Client: Here are the two sequences to discuss, the target first and then the 85-residue minibinder we start from.
Target, crossover junction endodeoxyribonuclease RusA from Legionella pneumophila: MDILRFQLPYPPSINHYYKRTPNGLALSKKGIQYRHDAFYLLHKHRNHCKDKRLAVTINLFPPDKRRRDIDNILKCLLDSMQHAGVYDDDNQIDMLTIIRRHVVKDGSVAVWISECSSSE
Starting binder: GRVTRVARLFRDDDGEVFLDFFSEDGAADLDYVEGAVPGATELTPALARAVAAQLARRLRLRSEPRISEEEFRGKPLIEIVFEED

Folding the sequences together gives this model.
């Protein structure tokens, strides 16, 4: 049974999430903007998954038919959910499922979160 | 180097005023999220100035903040920007 479901804009790929700086990698302008967009949509779920072991299902609806690695948006997405406070640390995720779905104008992501059944 | 810190005040779908705060460089990010702004009922420039003063004091920011009225998803928000060092 899912404890949380929500929808987000399609995230930038990892290559557009970071920018190079003299001190190494930092968030790009697109990465920061996506993080704020996610915060606006998700801040009401703050602490909802605190201290839980999580199973996360990510349904990707790409913006077009271009070939993309299925996982290239994960860093931005997981960081943005953590920033919004959905969970404290992505180490809470014990099971992660990513499913490529059909193309949707501008793209979309639907996220389903449930509590993992511990082996007792 | 120079660090840009951004606070965004917005009113959520339940009518509460919220603060989101982050650093554009990411590496010096002080993941500072306050949630609801206590006592706030409207999103105003006066509130933004009060929040900016509080942030400057708590985080020891020395720059003069730039405050601008913006929109997100058709709803108003106020952006507060500090350019440090």
Which part of the target is the binder meant to hold?

Consultant: Mostly one helical face of the target, running from Ile32 to Lys44, with His83 beside it. Lys19, Ala26 and Leu27 lie on neighbouring strands, and Pro9 and Arg46 on loops. The surface mixes greasy and aromatic side chains with histidines and basic residues. All structures and binding outcomes discussed here are calculated, not measured at the bench. For the starting binder, the model finds no binding arrangement it can trust, so its contacts are unknown.

Client: The first step is Phe22Trp, on the binder's second strand. Does a larger aromatic help?

Consultant: No, it comes out behind the parent sequence in the prediction, so Phe22 stays. Neither version has a trustworthy pose, so no contact can explain the result. Tryptophan's extra bulk may be hard to place here, but that is only an inference.

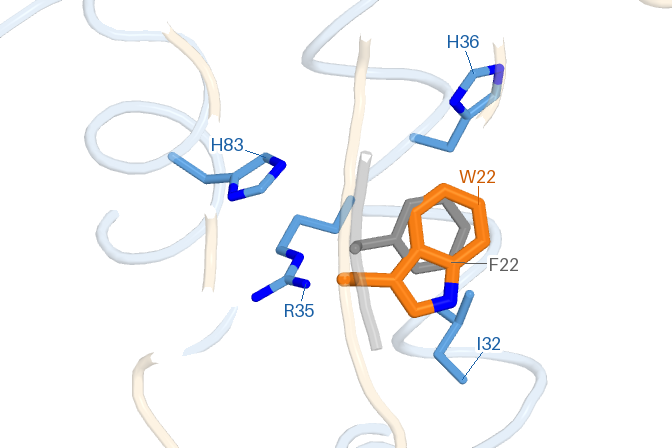
Close-up of Phe22Trp, with the old side chain in gray, the new one in orange, and the target's Ile32, Arg35, His36 and His83 in blue. The close-ups each come from a single predicted structure, whose polar contacts are dashed; the text counts only contacts that most of the models share.

Client: Next is Lys75Ile on strand 4, a charged side chain exchanged for a greasy one.

Consultant: This replacement is predicted to be deleterious, and Lys75 is kept. The pose is uncertain before and after, so the reason stays open.

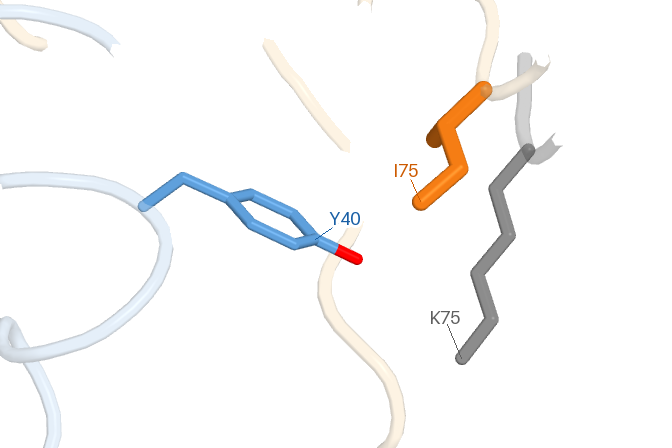
Close-up of Lys75Ile with the target's Tyr40.

Client: What about Phe10Leu on strand 1? It stays hydrophobic but gives up the ring.

Consultant: It scores below the parent sequence, which remains unchanged. There is still no reliable pose to read. The loss of aromaticity is a plausible reason, though not one the model can show here.

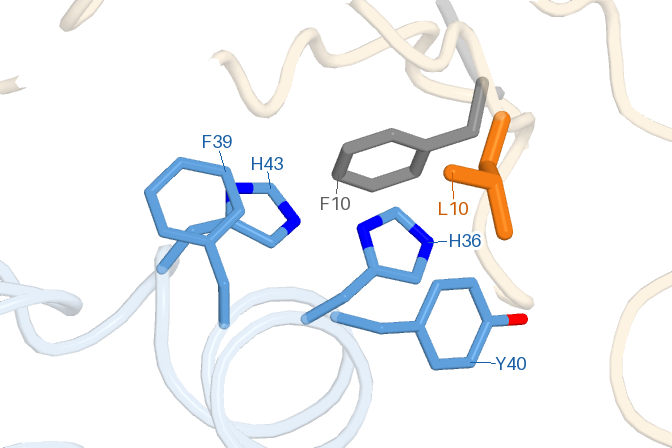
Close-up of Phe10Leu with the target's His36, Phe39, Tyr40 and His43.

Client: Then Asp20Tyr, on strand 2. It swaps a small acid for a large aromatic.

Consultant: The modelled interaction gets weaker, so Asp20 is retained. No dependable contacts are available for either version. Losing a negative charge near a target surface rich in histidine and arginine could be the cost.

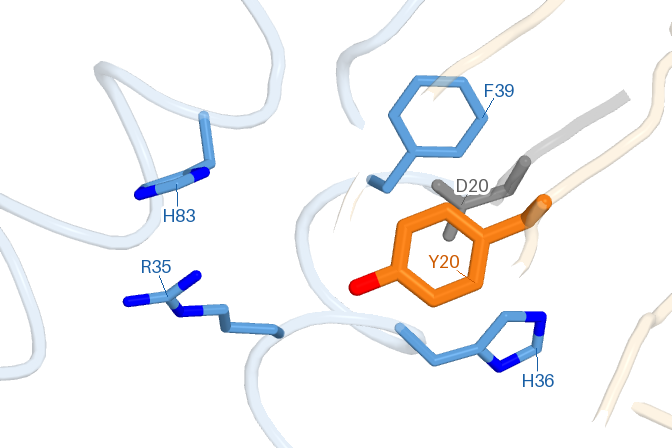
Close-up of Asp20Tyr with the target's Arg35, His36, Phe39 and His83.

Client: Back to position 10, now with Phe10Tyr. This keeps the ring and adds a hydroxyl.

Consultant: That also comes out behind, and Phe10 stays in the parent sequence. The binding arrangement is still unsettled. The added polar group may be unwelcome, but no contact confirms it.

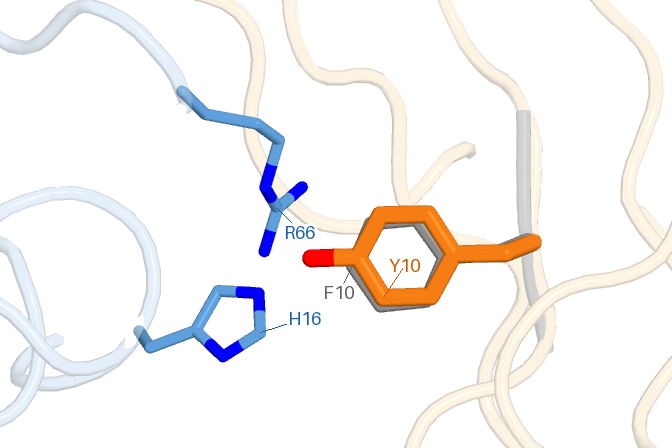
Close-up of Phe10Tyr, the old binder laid onto the new pose, with the target's His16 and Arg66.

Client: The next step is Glu34Arg, in a binder loop. It reverses the charge and lengthens the side chain.

Consultant: It scores far above the parent sequence and is carried forward. Contacts can now be read: Arg34 lies against the target's Phe39 and His83, and its side chain hydrogen-bonds to the backbone of His83. The old glutamate had no trustworthy pose to compare. A long, positively charged side chain seems to suit this spot.

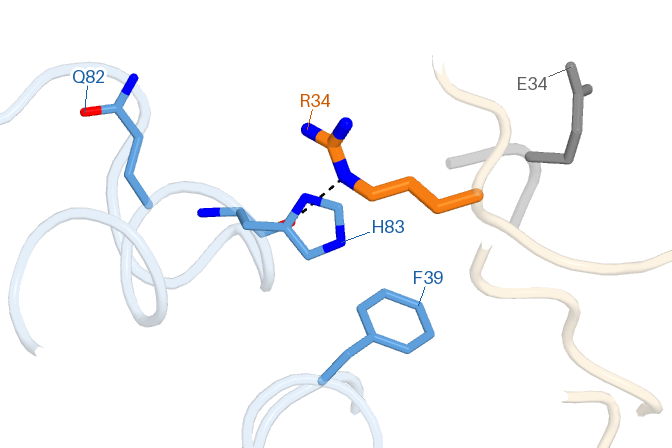
Close-up of Glu34Arg, the old binder laid onto the new pose, with the target's Phe39, Gln82 and His83.

Client: With Arg34 in place, consider Leu19Tyr on strand 2.

Consultant: The modelled interaction gets much weaker, and Leu19 is kept. In the parent sequence, Leu19 only grazes the target's Phe39; with tyrosine, the trusted pose is lost altogether. So slight a contact doesn't account for so large a drop. Tyrosine's greater size may disturb something beyond the interface.

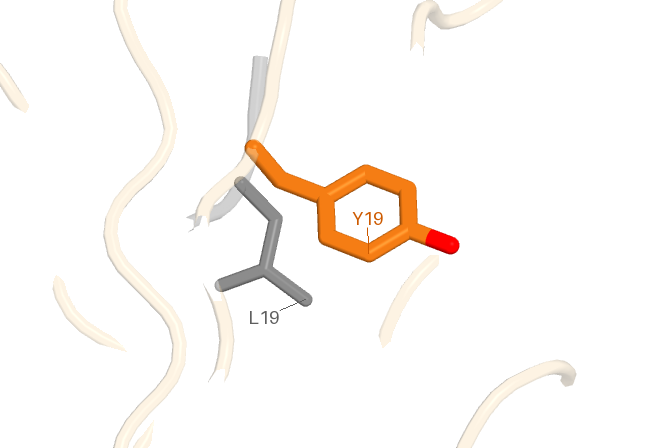
Close-up of Leu19Tyr, with no target residue near enough to be drawn.

Client: Now Glu24Trp, in a loop. Would a big aromatic find more to hold?

Consultant: It finds more, yet it is predicted to be deleterious, so Glu24 stays. The glutamate makes only slight contact with the target's Ala26 and Leu27. Trp24 rests firmly on both and on the target's Tyr18. Elsewhere, the binder's Phe22 gains contact with the target's His36, and its Asp29 forms a salt bridge with the target's Arg35. These gains don't explain the poorer result; more contact is not always better binding, even in a model.

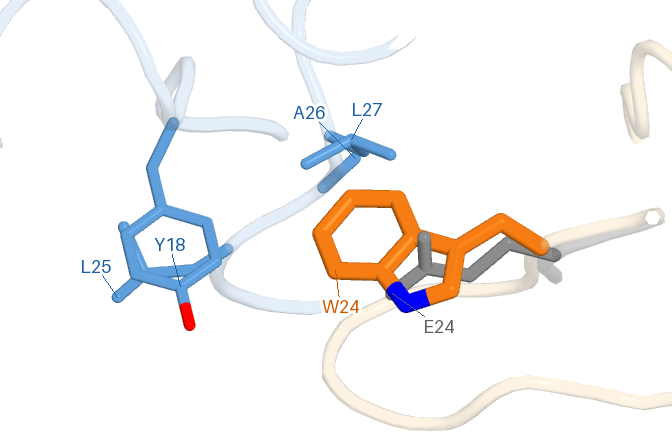
Close-up of Glu24Trp with the target's Tyr18, Leu25, Ala26 and Leu27.

Client: Phe10Tyr comes up again, this time with Arg34 present. Does the new background change the answer?

Consultant: It scores far below the parent sequence, and Phe10 is retained. Here the old contacts are visible: Phe10 sits against the target's Phe39, Tyr40 and His43. With tyrosine, the model no longer gives a pose to rely on. The likely inference is that this largely aromatic pocket prefers a ring without a polar group.

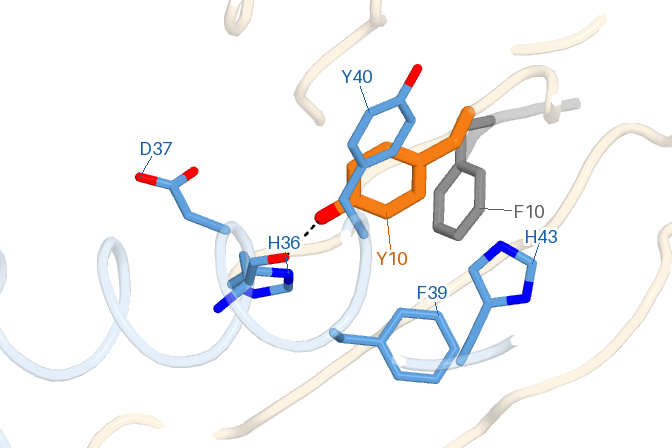
Close-up of Phe10Tyr in the Arg34 background, with the target's His36, Asp37, Phe39, Tyr40 and His43.

Client: Is arginine itself needed at 34? The step is Arg34Lys.

Consultant: The prediction calls it neutral, and the parent sequence keeps Arg34. Lys34 still touches the target's Phe39 and His83 and still bonds to the backbone of His83. It adds a hydrogen bond to the His83 side chain, while the binder's Asp13 gains one to the target's Tyr40. Both residues are long and positively charged, which probably explains the tie.

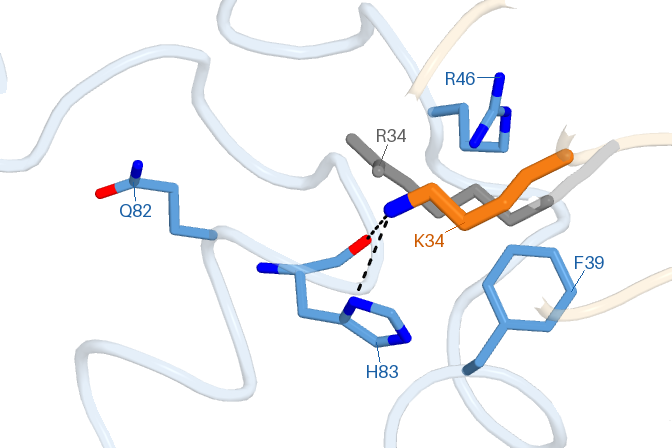
Close-up of Arg34Lys with the target's Phe39, Arg46, Gln82 and His83.

Client: On strand 2, Phe18Tyr adds a hydroxyl to another aromatic residue.

Consultant: This one comes out ahead in the prediction, so Tyr18 joins the parent sequence. Phe18 touches the target's Phe39 and His43; Tyr18 keeps only His43. Elsewhere, the binder's Phe22 gains contact with the target's His36 and Glu24 with Lys19, while Asp20 loses its contact with His36. The mixed changes don't settle the cause, though a more polar ring may suit a place beside a histidine.

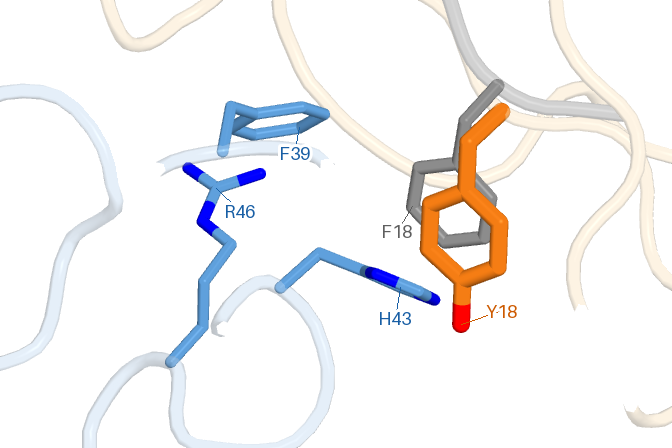
Close-up of Phe18Tyr with the target's Phe39, His43 and Arg46.

Client: Position 22 returns with Phe22Val, a much smaller hydrophobic side chain.

Consultant: It is predicted to be strongly beneficial and is carried forward. Phe22 lies against the target's Ile32, His36 and His83; Val22 keeps the first two and trades His83 for Arg35. Around it, the binder's Val6 gains contact and a backbone hydrogen bond with the target's His36, and Arg8 forms a salt bridge with Asp37. Some contacts go: Arg8 to Gln33, Phe10 to His36 and Glu24 to Lys19. The smaller side chain may let the strands sit better against the helix.

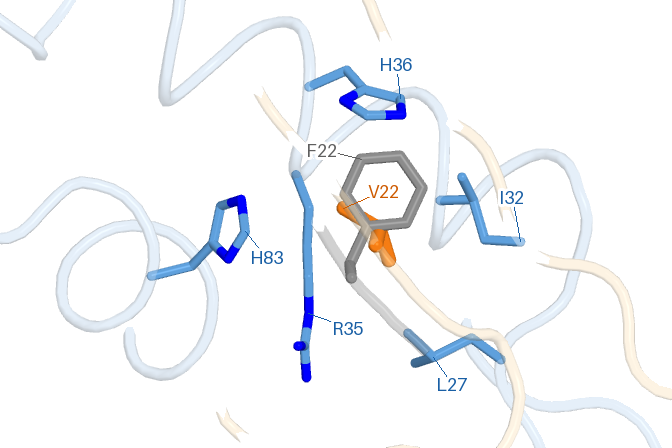
Close-up of Phe22Val with the target's Leu27, Ile32, Arg35, His36 and His83.

Client: Next, Val6Asn on strand 1, from greasy to polar.

Consultant: There is no real change in the predicted binding, and Val6 stays. Both versions touch the target's Ile32 and keep the backbone hydrogen bond to His36. Asn6 gives up Val6's packing against His36 but adds a side-chain hydrogen bond to it, a trade that may balance out. The binder's Arg34 also no longer sits close to the like-charged Arg46 of the target.

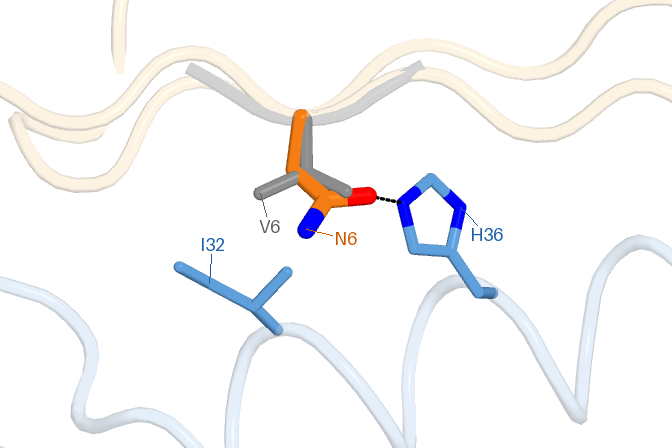
Close-up of Val6Asn with the target's Ile32 and His36.

Client: Could a polar side chain also serve at 22? The replacement is Val22Gln.

Consultant: It comes out behind, so the parent sequence keeps Val22. Gln22 holds the target's Ile32, Arg35 and His36, reaches His83, and adds hydrogen bonds to Arg35, His36 and the backbone of Ile32. The binder's Tyr18 also gains Phe39. The contact list looks richer, so it doesn't explain the loss; the cost of burying a polar group is one possible reason.

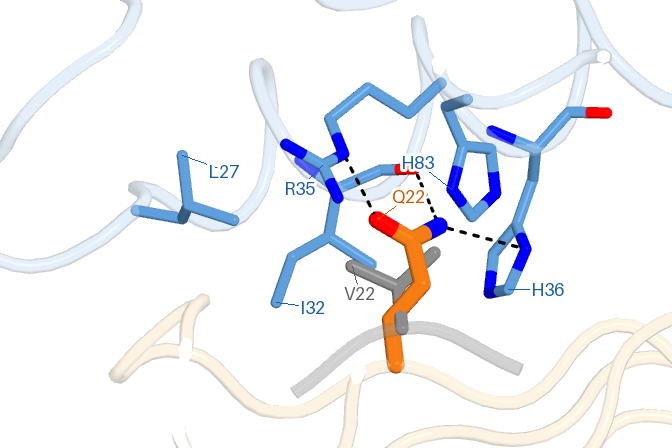
Close-up of Val22Gln with the target's Leu27, Ile32, Arg35, His36 and His83.

Client: And its neighbour on strand 2, with Phe21Met?

Consultant: Predicted to be neutral; Phe21 remains. Either side chain makes only marginal contact with the target's His36 and His83, so the interface has little to lose or gain.

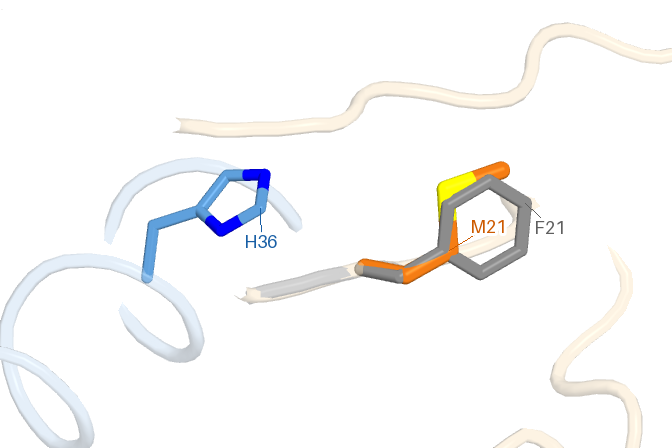
Close-up of Phe21Met with the target's His36.

Client: Position 34 again: Arg34Leu removes the charge altogether.

Consultant: The modelled interaction gets weaker, and Arg34 is kept. Arginine touches the target's Phe39 and His83, bonds to the His83 backbone, and uses its own backbone to bond to Arg46, despite the like charge nearby. Leu34 keeps only a faint contact with His83. Leucine's side chain cannot hydrogen-bond, which probably contributes.

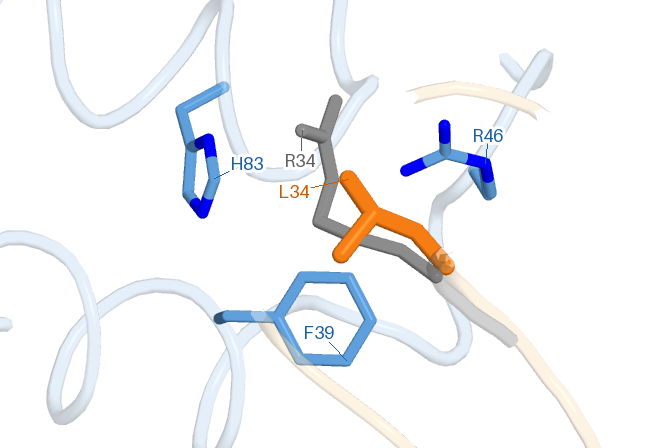
Close-up of Arg34Leu with the target's Phe39, Arg46 and His83.

Client: Then Glu24Asp, the same charge on a shorter side chain.

Consultant: It scores level with the parent sequence, which keeps Glu24. Both acids form a salt bridge with the target's Lys19, touch Ala26 and pair backbone to backbone with Leu27; Asp24 also touches the Leu27 side chain. The shared negative charge is the likely reason little changes.

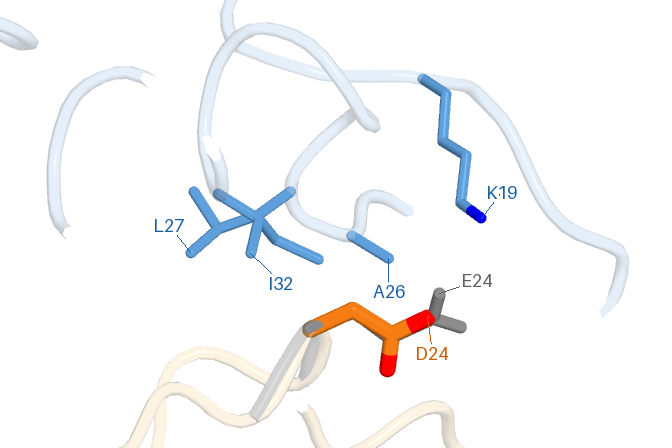
Close-up of Glu24Asp with the target's Lys19, Ala26, Leu27 and Ile32.

Client: Finally for strand 2, Asp20Gln keeps a polar side chain but drops the charge.

Consultant: It is predicted to be highly deleterious, and Asp20 stays. The aspartate hydrogen-bonds to the target's His36 and His83 and lies against both and Phe39. With glutamine, no trustworthy pose remains. Losing the negative charge beside two histidines is a reasonable explanation.

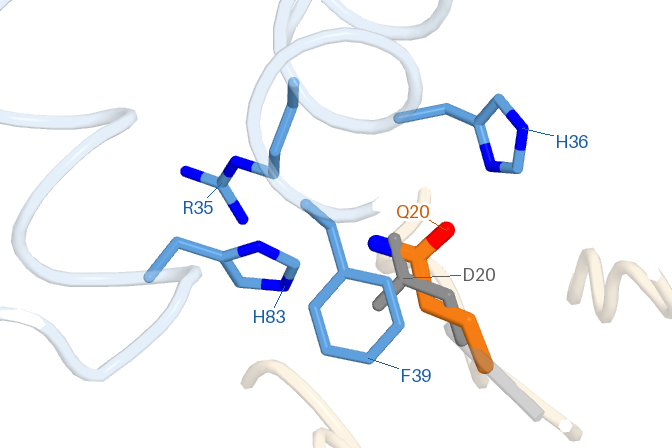
Close-up of Asp20Gln with the target's Arg35, His36, Phe39 and His83.

Client: Which sequence stands as the overall best, and what does it carry?

Consultant: The parent sequence with Glu34Arg, Phe18Tyr and Phe22Val. It scores far above the starting binder, and its modelled interface is now a confident one.
Best binder: GRVTRVARLFRDDDGEVYLDFVSEDGAADLDYVRGAVPGATELTPALARAVAAQLARRLRLRSEPRISEEEFRGKPLIEIVFEED

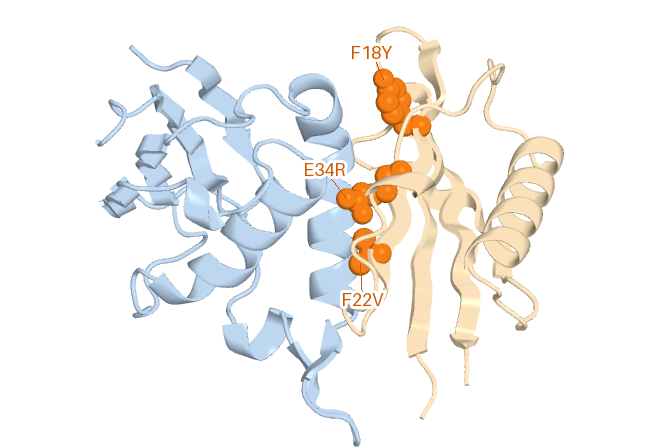
The whole final complex, with the target in pale blue, the binder in pale orange, and the side chains that differ from the start as orange spheres.

Client: So what does this target want from a binder?

Consultant: The predictions favor a compact hydrophobic residue at 22, against the target's Ile32, Arg35 and His36; tryptophan, phenylalanine and glutamine all fare worse than valine in their own comparisons. At 10 they favor plain phenylalanine among the target's Phe39, Tyr40 and His43, since leucine and tyrosine both fall behind. Position 20 wants aspartate facing His36 and His83. Position 34 wants a long, positively charged side chain near Phe39 and His83, arginine or lysine alike. At 24 either acid works beside Lys19, while tryptophan does not.

Tyrosine is preferred to phenylalanine at 18, for reasons less clear. Positions 6 and 21 tolerate the single change tried at each. Leu19 and Lys75 are best left alone, although the contacts don't say why.

The final model also shows the binder's Arg8 paired with the target's Asp37, Asp14 with Lys44, Asp12 bonded to His43, and Phe72 against Asp37, Tyr40 and Leu41. These are untested by replacement, so their importance is only suggested. The choices to avoid are extra bulk at 22, lost charge at 20 or 34, and the assumption that more contacts must mean stronger predicted binding.